Mutations in a minibinder against a DUF4180 domain-containing protein

Target, a DUF4180 domain-containing protein from Caldilineaceae: MMSNASVDETHPDFSIRFEQRSGYLYVFVSGPRDDLGVSTRFWERIHAQAVDSENNRLLVEEDFPNQLSTVELFEIAKRTTSMFGYRFKIAHVDQRASDMELNRFAETVAANRGLQTRVFSTVSAAEEWLAS

Starting binder, 91 residues: MSRRLRRAARRARRYKKKVLKIVRAEIDKYVKDPKLREKLYRIAEEMLDDIFDLFLRKFRRGEATWKMFERYVEKLRKRFKRYLKGLARRQ

The site is a mostly helical surface of the target, with hydrophobic V71, F74, L102 and F105, charged E75, K78, D99, E101 and R113, and polar S69, T70, T108 and N112. The binder meets it with its second and third helices. All structures and effects here come from computation, not measurement.

Mutations are always in the binder. Each design is built on and compared with the reference, the best design so far, which at first is the starting binder.

Design 1. Assume I43K is introduced. Is binding predicted to drop? Result: No, it is predicted to stay about level. In helix 2, the binder's I43 rests against target V71 and F74. Lysine keeps these contacts, probably through the hydrocarbon part of its side chain. It adds a salt bridge to target E75 but also sits near the positive target K78, so attraction and repulsion may cancel. The reference keeps I43.

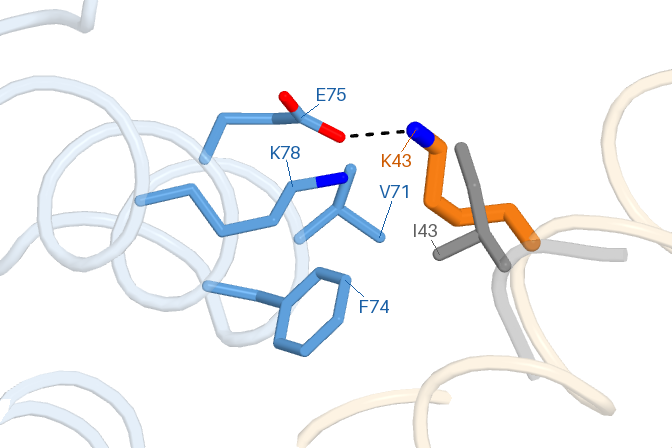
Binder mutation I43K beside target V71, F74, E75 and K78, with the old side chain gray, the new one orange and target residues blue. Throughout, dashed lines are the polar contacts of just the one model drawn; only those that persist from model to model count as bonds in the text.

Design 2. Would E46K/M47Q hurt how the binder sticks to the target? Result: Yes, it is predicted to hurt badly. In the reference, helix 2 residue E46 lies against target F74 and pairs with target K78, while its neighbor M47 touches target T70, F74 and F105. The variant cannot be placed reliably, so its contacts are unknown. Reversing a charge beside a lysine and bringing a polar amide to aromatic rings are both plausible costs. Neither mutation is kept.

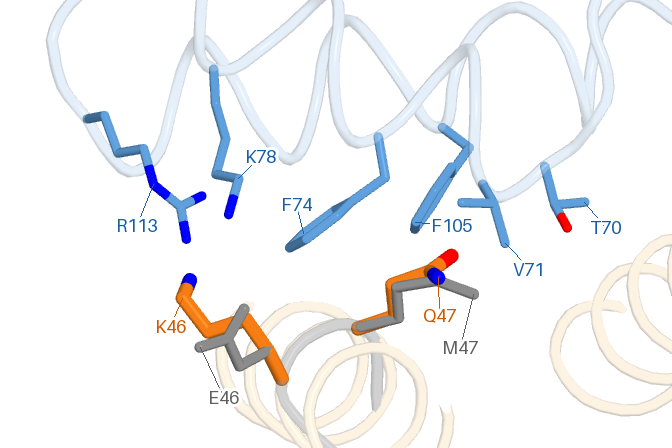
E46K/M47Q laid onto the reference pose, with target T70, V71, F74, K78, F105 and R113.

Design 3. If the reference acquires I43A/R57L, which way does predicted binding move? Result: Downward. No dependable bound arrangement emerges. Alanine offers less surface than the binder's I43 to cover target V71 and F74, and leucine cannot make the hydrogen bond from R57, further along helix 2, to target N112. Either loss could be responsible, and the reference stands.

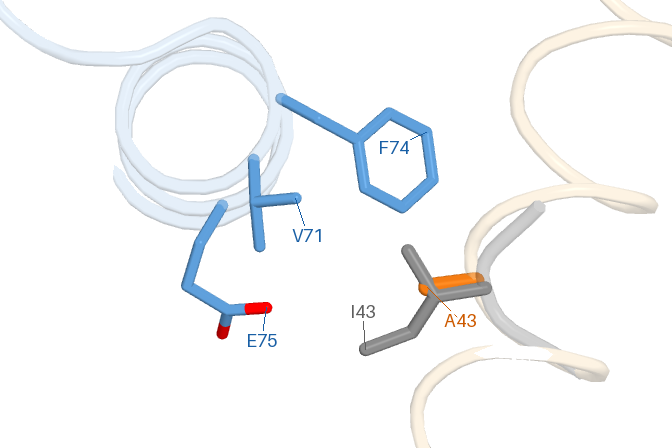
I43A with target V71, F74 and E75.

Design 4. Is predicted binding stronger or weaker with E46F/M47L/R57Q/Y83L? Result: Much weaker. The binder's position on the target becomes uncertain. Phenylalanine cannot form E46's salt bridge to target K78, branched leucine may fit target F74 and F105 less well than methionine, and glutamine has less reach than R57 toward target N112. In helix 3, the Y83 ring that lies on target S69 and V71 is also gone. The causes cannot be separated, and all four mutations are dropped.

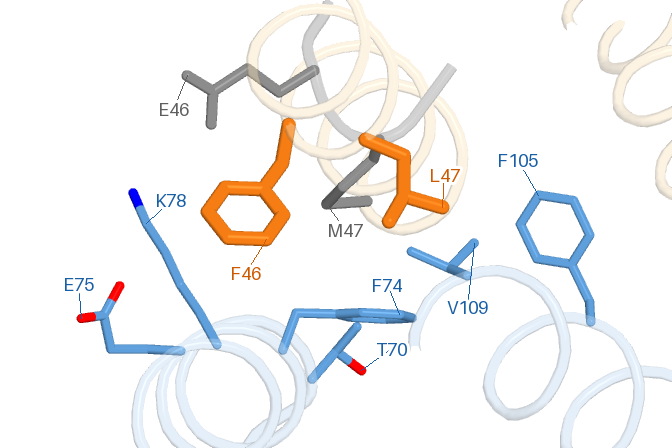
E46F and M47L with target T70, F74, E75, K78, F105 and V109.

Design 5. Is the D50N/K75R variant expected to hold the target as well as before? Result: No, it is predicted to hold less well. In helix 2, the binder's D50 hydrogen-bonds to target N112 and forms a salt bridge with target R113. Asparagine has a similar shape but lacks the charge for that bridge. K75R keeps a positive charge in helix 3, where the lysine touches target L102. D50N is the likelier cause on chemical grounds, though there is no trustworthy model of the complex to check. The reference is unchanged.

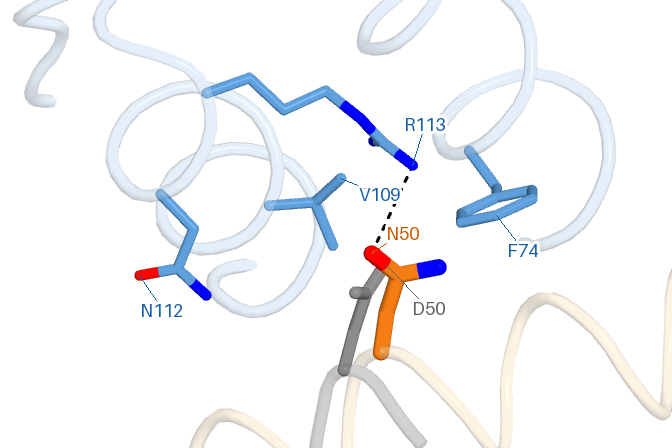
D50N with target F74, V109, N112 and R113.

Design 6. Suppose R79Y/F80N is introduced. Does predicted binding fall? Result: No, it stays about the same. In helix 3, the binder's R79 forms a salt bridge with target D99, hydrogen-bonds to target Q67 and touches target T70 and L102. Tyrosine gives up Q67 and T70 but stays against L102 and hydrogen-bonds to D99. Next door, asparagine trades F80's contact with target V71 for a hydrogen bond to target T70. The new contacts appear to offset the lost ones, and the pair is not adopted.

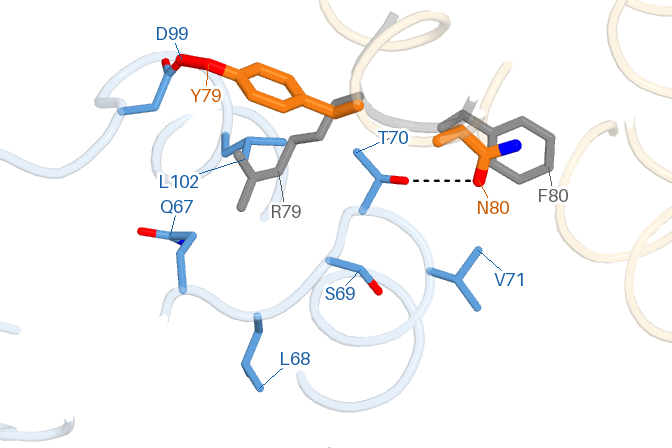
R79Y/F80N with target Q67, L68, S69, T70, V71, D99 and L102.

Design 7. Would L54D harm binding? Result: No, it is predicted to help. In helix 2, the binder's L54 simply leans on target T108. Aspartate keeps that contact and adds a hydrogen bond. Elsewhere, binder E46 gains a salt bridge to target R113, and binder Y72 settles against target F105. This polar edge of the site apparently has no need of a large hydrophobic side chain, and the gain may partly reflect a small shift across the interface. Design 7 becomes the reference.

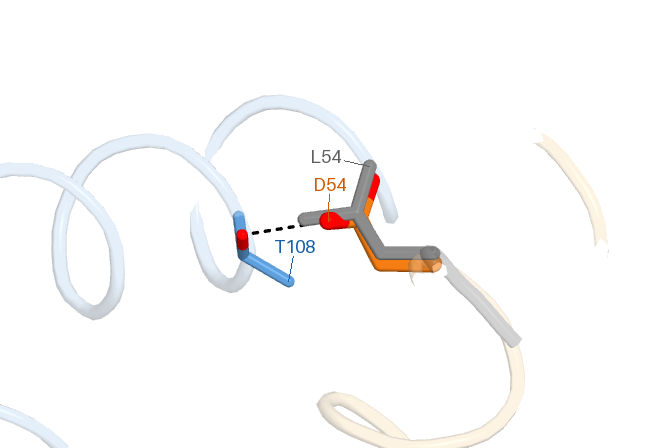
L54D with target T108.

Design 8. If the reference takes on D50E/D54S/K58P/K75D, in which direction is binding expected to go? Result: Down. The binder's E50 keeps the aspartate's bonds to target N112 and R113 and also reaches target F74, but S54 only grazes target T108 and N112. In this reference, binder K75 pairs with target E101, and D75 replaces that salt bridge with neighboring negative charges. Position 58 has no lasting target contact, though proline could distort helix 2. Binder Y72 gains a hydrogen bond to target T108 but leaves E101, while binder I43 loses target F74 and binder R57 loses target N112. No single mutation can be blamed, and none is kept.

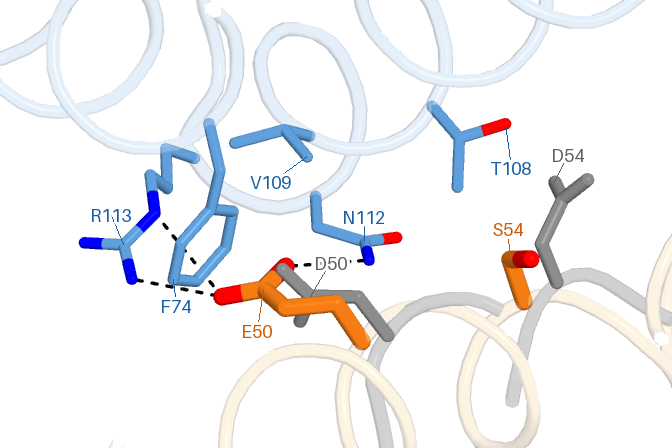
D50E and D54S with target F74, T108, V109, N112 and R113.

Design 9. Which word fits the predicted binding of Y72L, stronger or weaker? Result: Weaker. In helix 3, the binder's Y72 lies against target E101 and F105 and hydrogen-bonds to the F105 backbone. Leucine retains only the E101 contact. Since this is a lone mutation, the tyrosine evidently matters, probably for its reach and its hydroxyl group. Y72 stays.

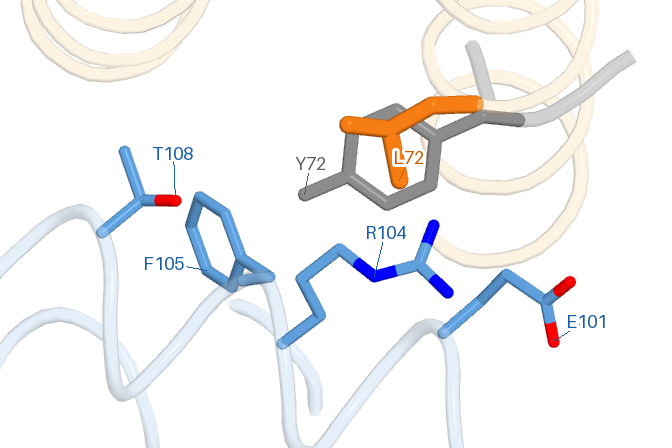
Y72L with target E101, R104, F105 and T108.

Design 10. Does R7E/D53I/K75R/K81L hold on as well as the reference? Result: Yes, and it is predicted to hold even better. In helix 2, the binder's D53 has no steady partner, whereas isoleucine reaches target N112. Binder R75 preserves the lysine's contact and salt bridge with target E101. Position 7 in helix 1 and position 81 in helix 3 stay clear of the target. The gain comes even though the binder loses the salt bridge from E46 to target R113, the hydrogen bond from D54 to target T108 and Y72's contact with target F105. I53 may contribute, but it is not tested alone. Finding K75R here adds to the suspicion on D50N in design 5. All four mutations are carried forward, making design 10 the reference.

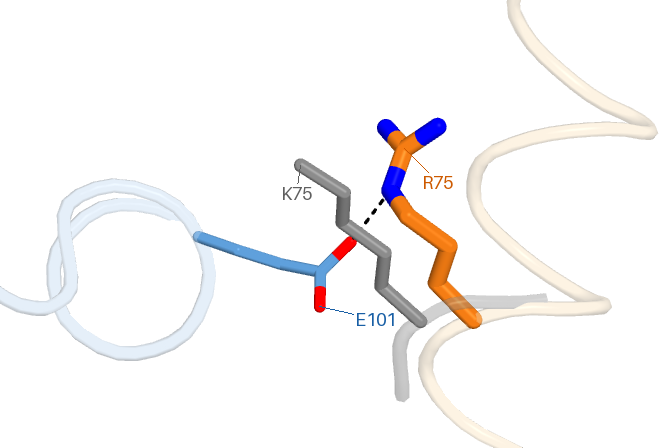
K75R with target E101.

Design 11. Assume M47I/Y72L is introduced. Is binding predicted to drop? Result: Yes, it is. The binder's I47 still meets target F74 and F105 but loses methionine's contact with target T70. Binder Y72 only brushes the target in this reference, and L72 rests on target E101. Binder D54 regains its hydrogen bond to target T108, while binder I53 leaves target N112. Y72L is unfavorable alone in design 9, so the drop need not come from M47I. Both are discarded.

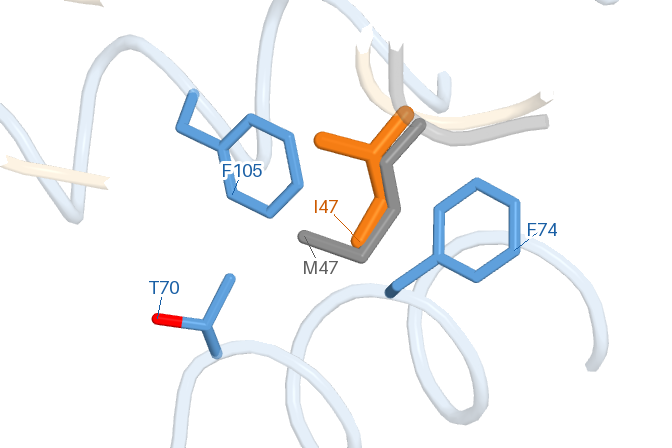
M47I with target T70, F74 and F105.

Design 12. Would I51L/D54G/L76Y/R79F weaken the binder's grip? Result: No, little effect is predicted. In helix 2, L51 touches target F105 as isoleucine does, while G54 nearly loses touch with target T108. In helix 3, Y76 extends leucine's F105 contact to target E101 and L102 and hydrogen-bonds to the backbone of E101 and F105. Binder F79 gives up arginine's salt bridges with target D99 and E101, lying instead against those residues and target T70 and L102. Binder F80 also reaches T70. Broader packing may compensate for the lost charge pairs. The reference remains design 10.

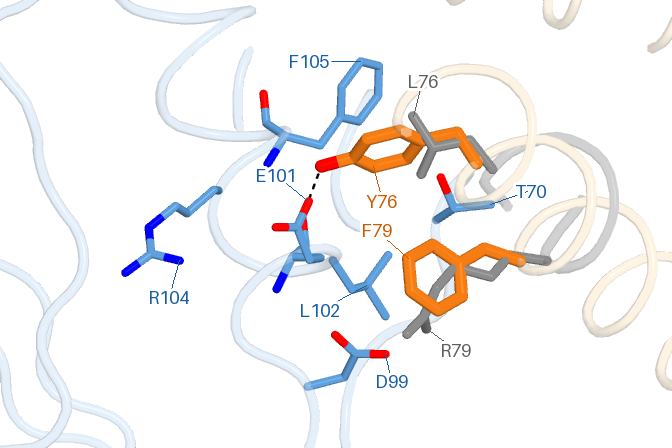
L76Y and R79F with target T70, D99, E101, L102, R104 and F105.

Design 13. With V73A/L84V added, which way does predicted binding move? Result: Upward. Both mutations shrink hydrophobic side chains in the binder's third helix, and neither position makes a persistent target contact before or after. The contacts do not explain the gain, although a change in how the binder's own helices fit together is possible. Both mutations are kept, and design 13 becomes the reference.

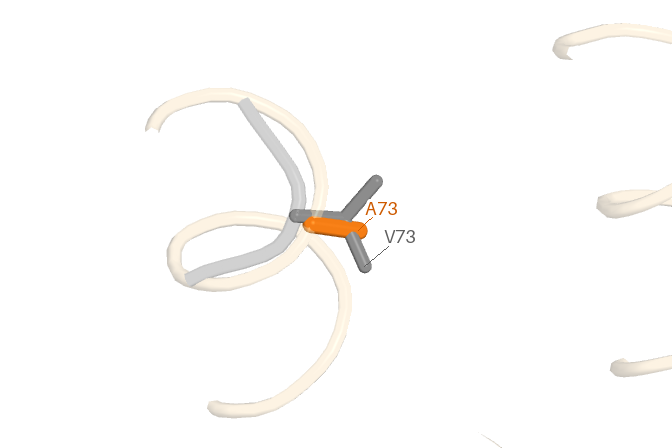
V73A, with no target residue close enough to be drawn.

Design 14. Is the M47K variant predicted to bind more strongly or more weakly? Result: Far more weakly. The binder's M47 sits against target F74 and F105, and with lysine there the complex can no longer be modelled with confidence. Burying a charge in this hydrophobic patch is probably costly. The single mutation shows that position 47 is sensitive, and it fits the failure of the design containing polar Q47. Methionine is retained.

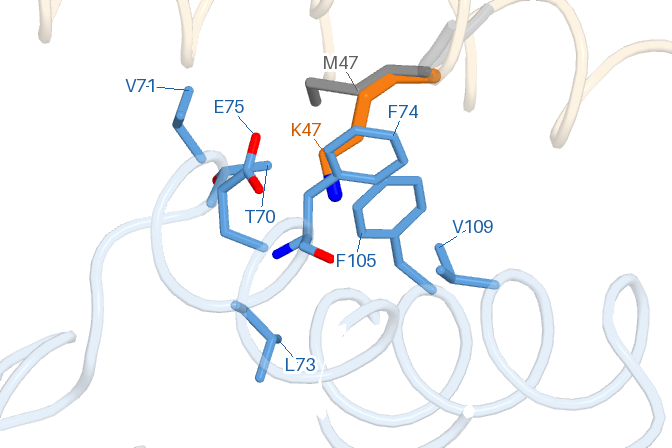
M47K laid onto the reference pose, with target T70, V71, L73, F74, E75, F105 and V109.

Design 15. Does R13K/E70K/Y72L/L81E keep as good a hold on the target? Result: No, a weaker hold is predicted. Binder position 13 in helix 1 and positions 70 and 81 in helix 3 have no regular target contact in either form. Binder Y72 touches target E101, and leucine loses that contact. This agrees with the earlier Y72L designs, though the other mutations could act indirectly. The reference stands.

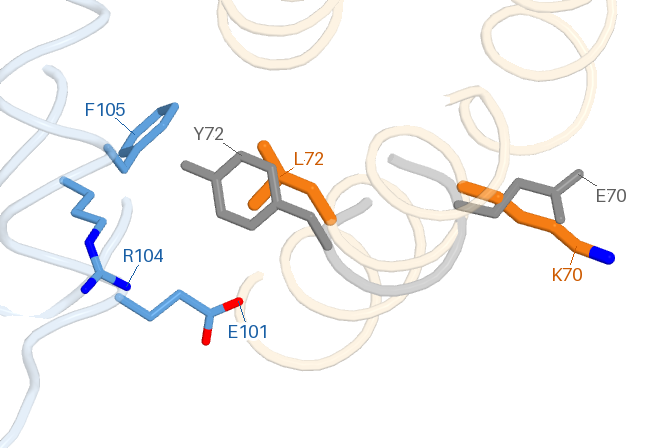
E70K and Y72L with target E101, R104 and F105.

Design 16. Suppose the reference gains R75K/L76Y/R79A/Y83M. Is binding predicted to decline? Result: Yes, sharply. The variant has no reliable placement on the target. In the reference's third helix, R75 pairs with target E101, L76 touches target T70 and F105, R79 bridges to target D99 and E101 while covering L102, and Y83 lies on target S69 and V71. K75 and Y76 are each tolerated in earlier designs, which points tentatively to R79A or Y83M. Alanine offers neither arginine's charge nor the broad surface of the aromatic residues tried at 79. None of these mutations is adopted.

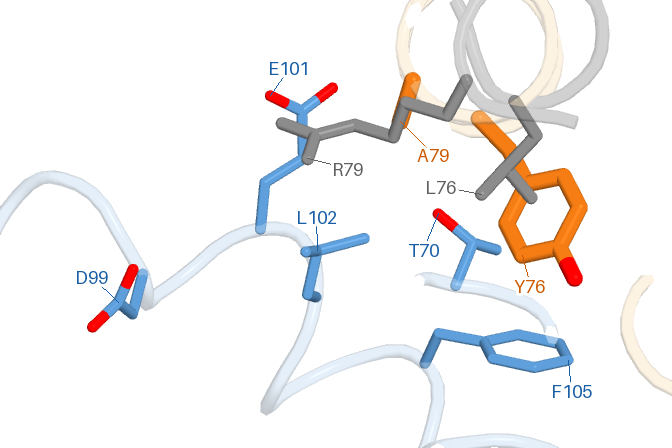
L76Y and R79A with target T70, D99, E101, L102 and F105.

The best design overall is design 13, which carries R7E/D53I/L54D/V73A/K75R/K81L/L84V. It is predicted to bind far better than the starting binder, and its interface is modelled with confidence.

Final binder: MSRRLREAARRARRYKKKVLKIVRAEIDKYVKDPKLREKLYRIAEEMLDDIFIDFLRKFRRGEATWKMFERYAERLRKRFLRYVKGLARRQ

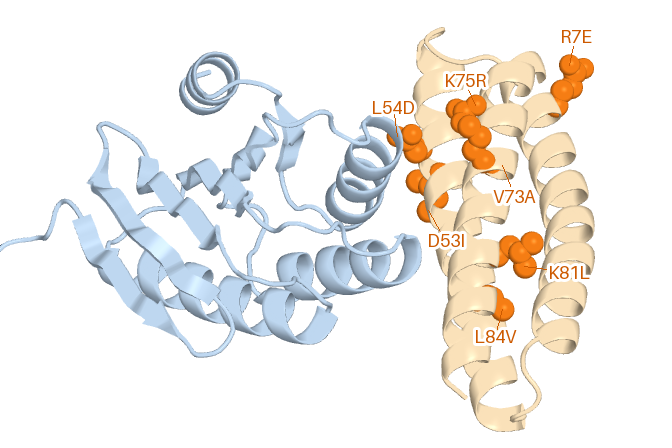
The whole final complex, with the target pale blue, the binder pale orange and side chains that differ from the start as orange spheres.

For this target, the predictions favor hydrophobic cover over V71, F74 and F105, supplied by binder I43, M47, I51, L76, F80 and Y83. Methionine at 47 has the clearest support: lysine there is strongly disfavored, and every design replacing it fares worse. Position 43 accepts a long lysine as well as isoleucine. Tyrosine is preferred to leucine at 72, near target E101.

Around that center, the predictions favor complementary polar groups. Acidic binder residues at 46 and 50 face target K78 and R113, and binder D50 and R57 hydrogen-bond to target N112, with binder I53 alongside. Aspartate does better than leucine at 54, by target T108. Basic binder residues at 75 and 79 meet target E101 and D99, although an aromatic ring at 79 is tolerated in the combinations tried.

On the weaker evidence of combined mutations, the predictions argue against reversing the charge at binder positions 46 or 75, neutralizing 50, shrinking 43 or 79 to alanine, removing R57 or Y83, and putting proline in helix 2. Positions away from the target also deserve attention, since A73 and V84 together improve predicted binding without any steady contact with it.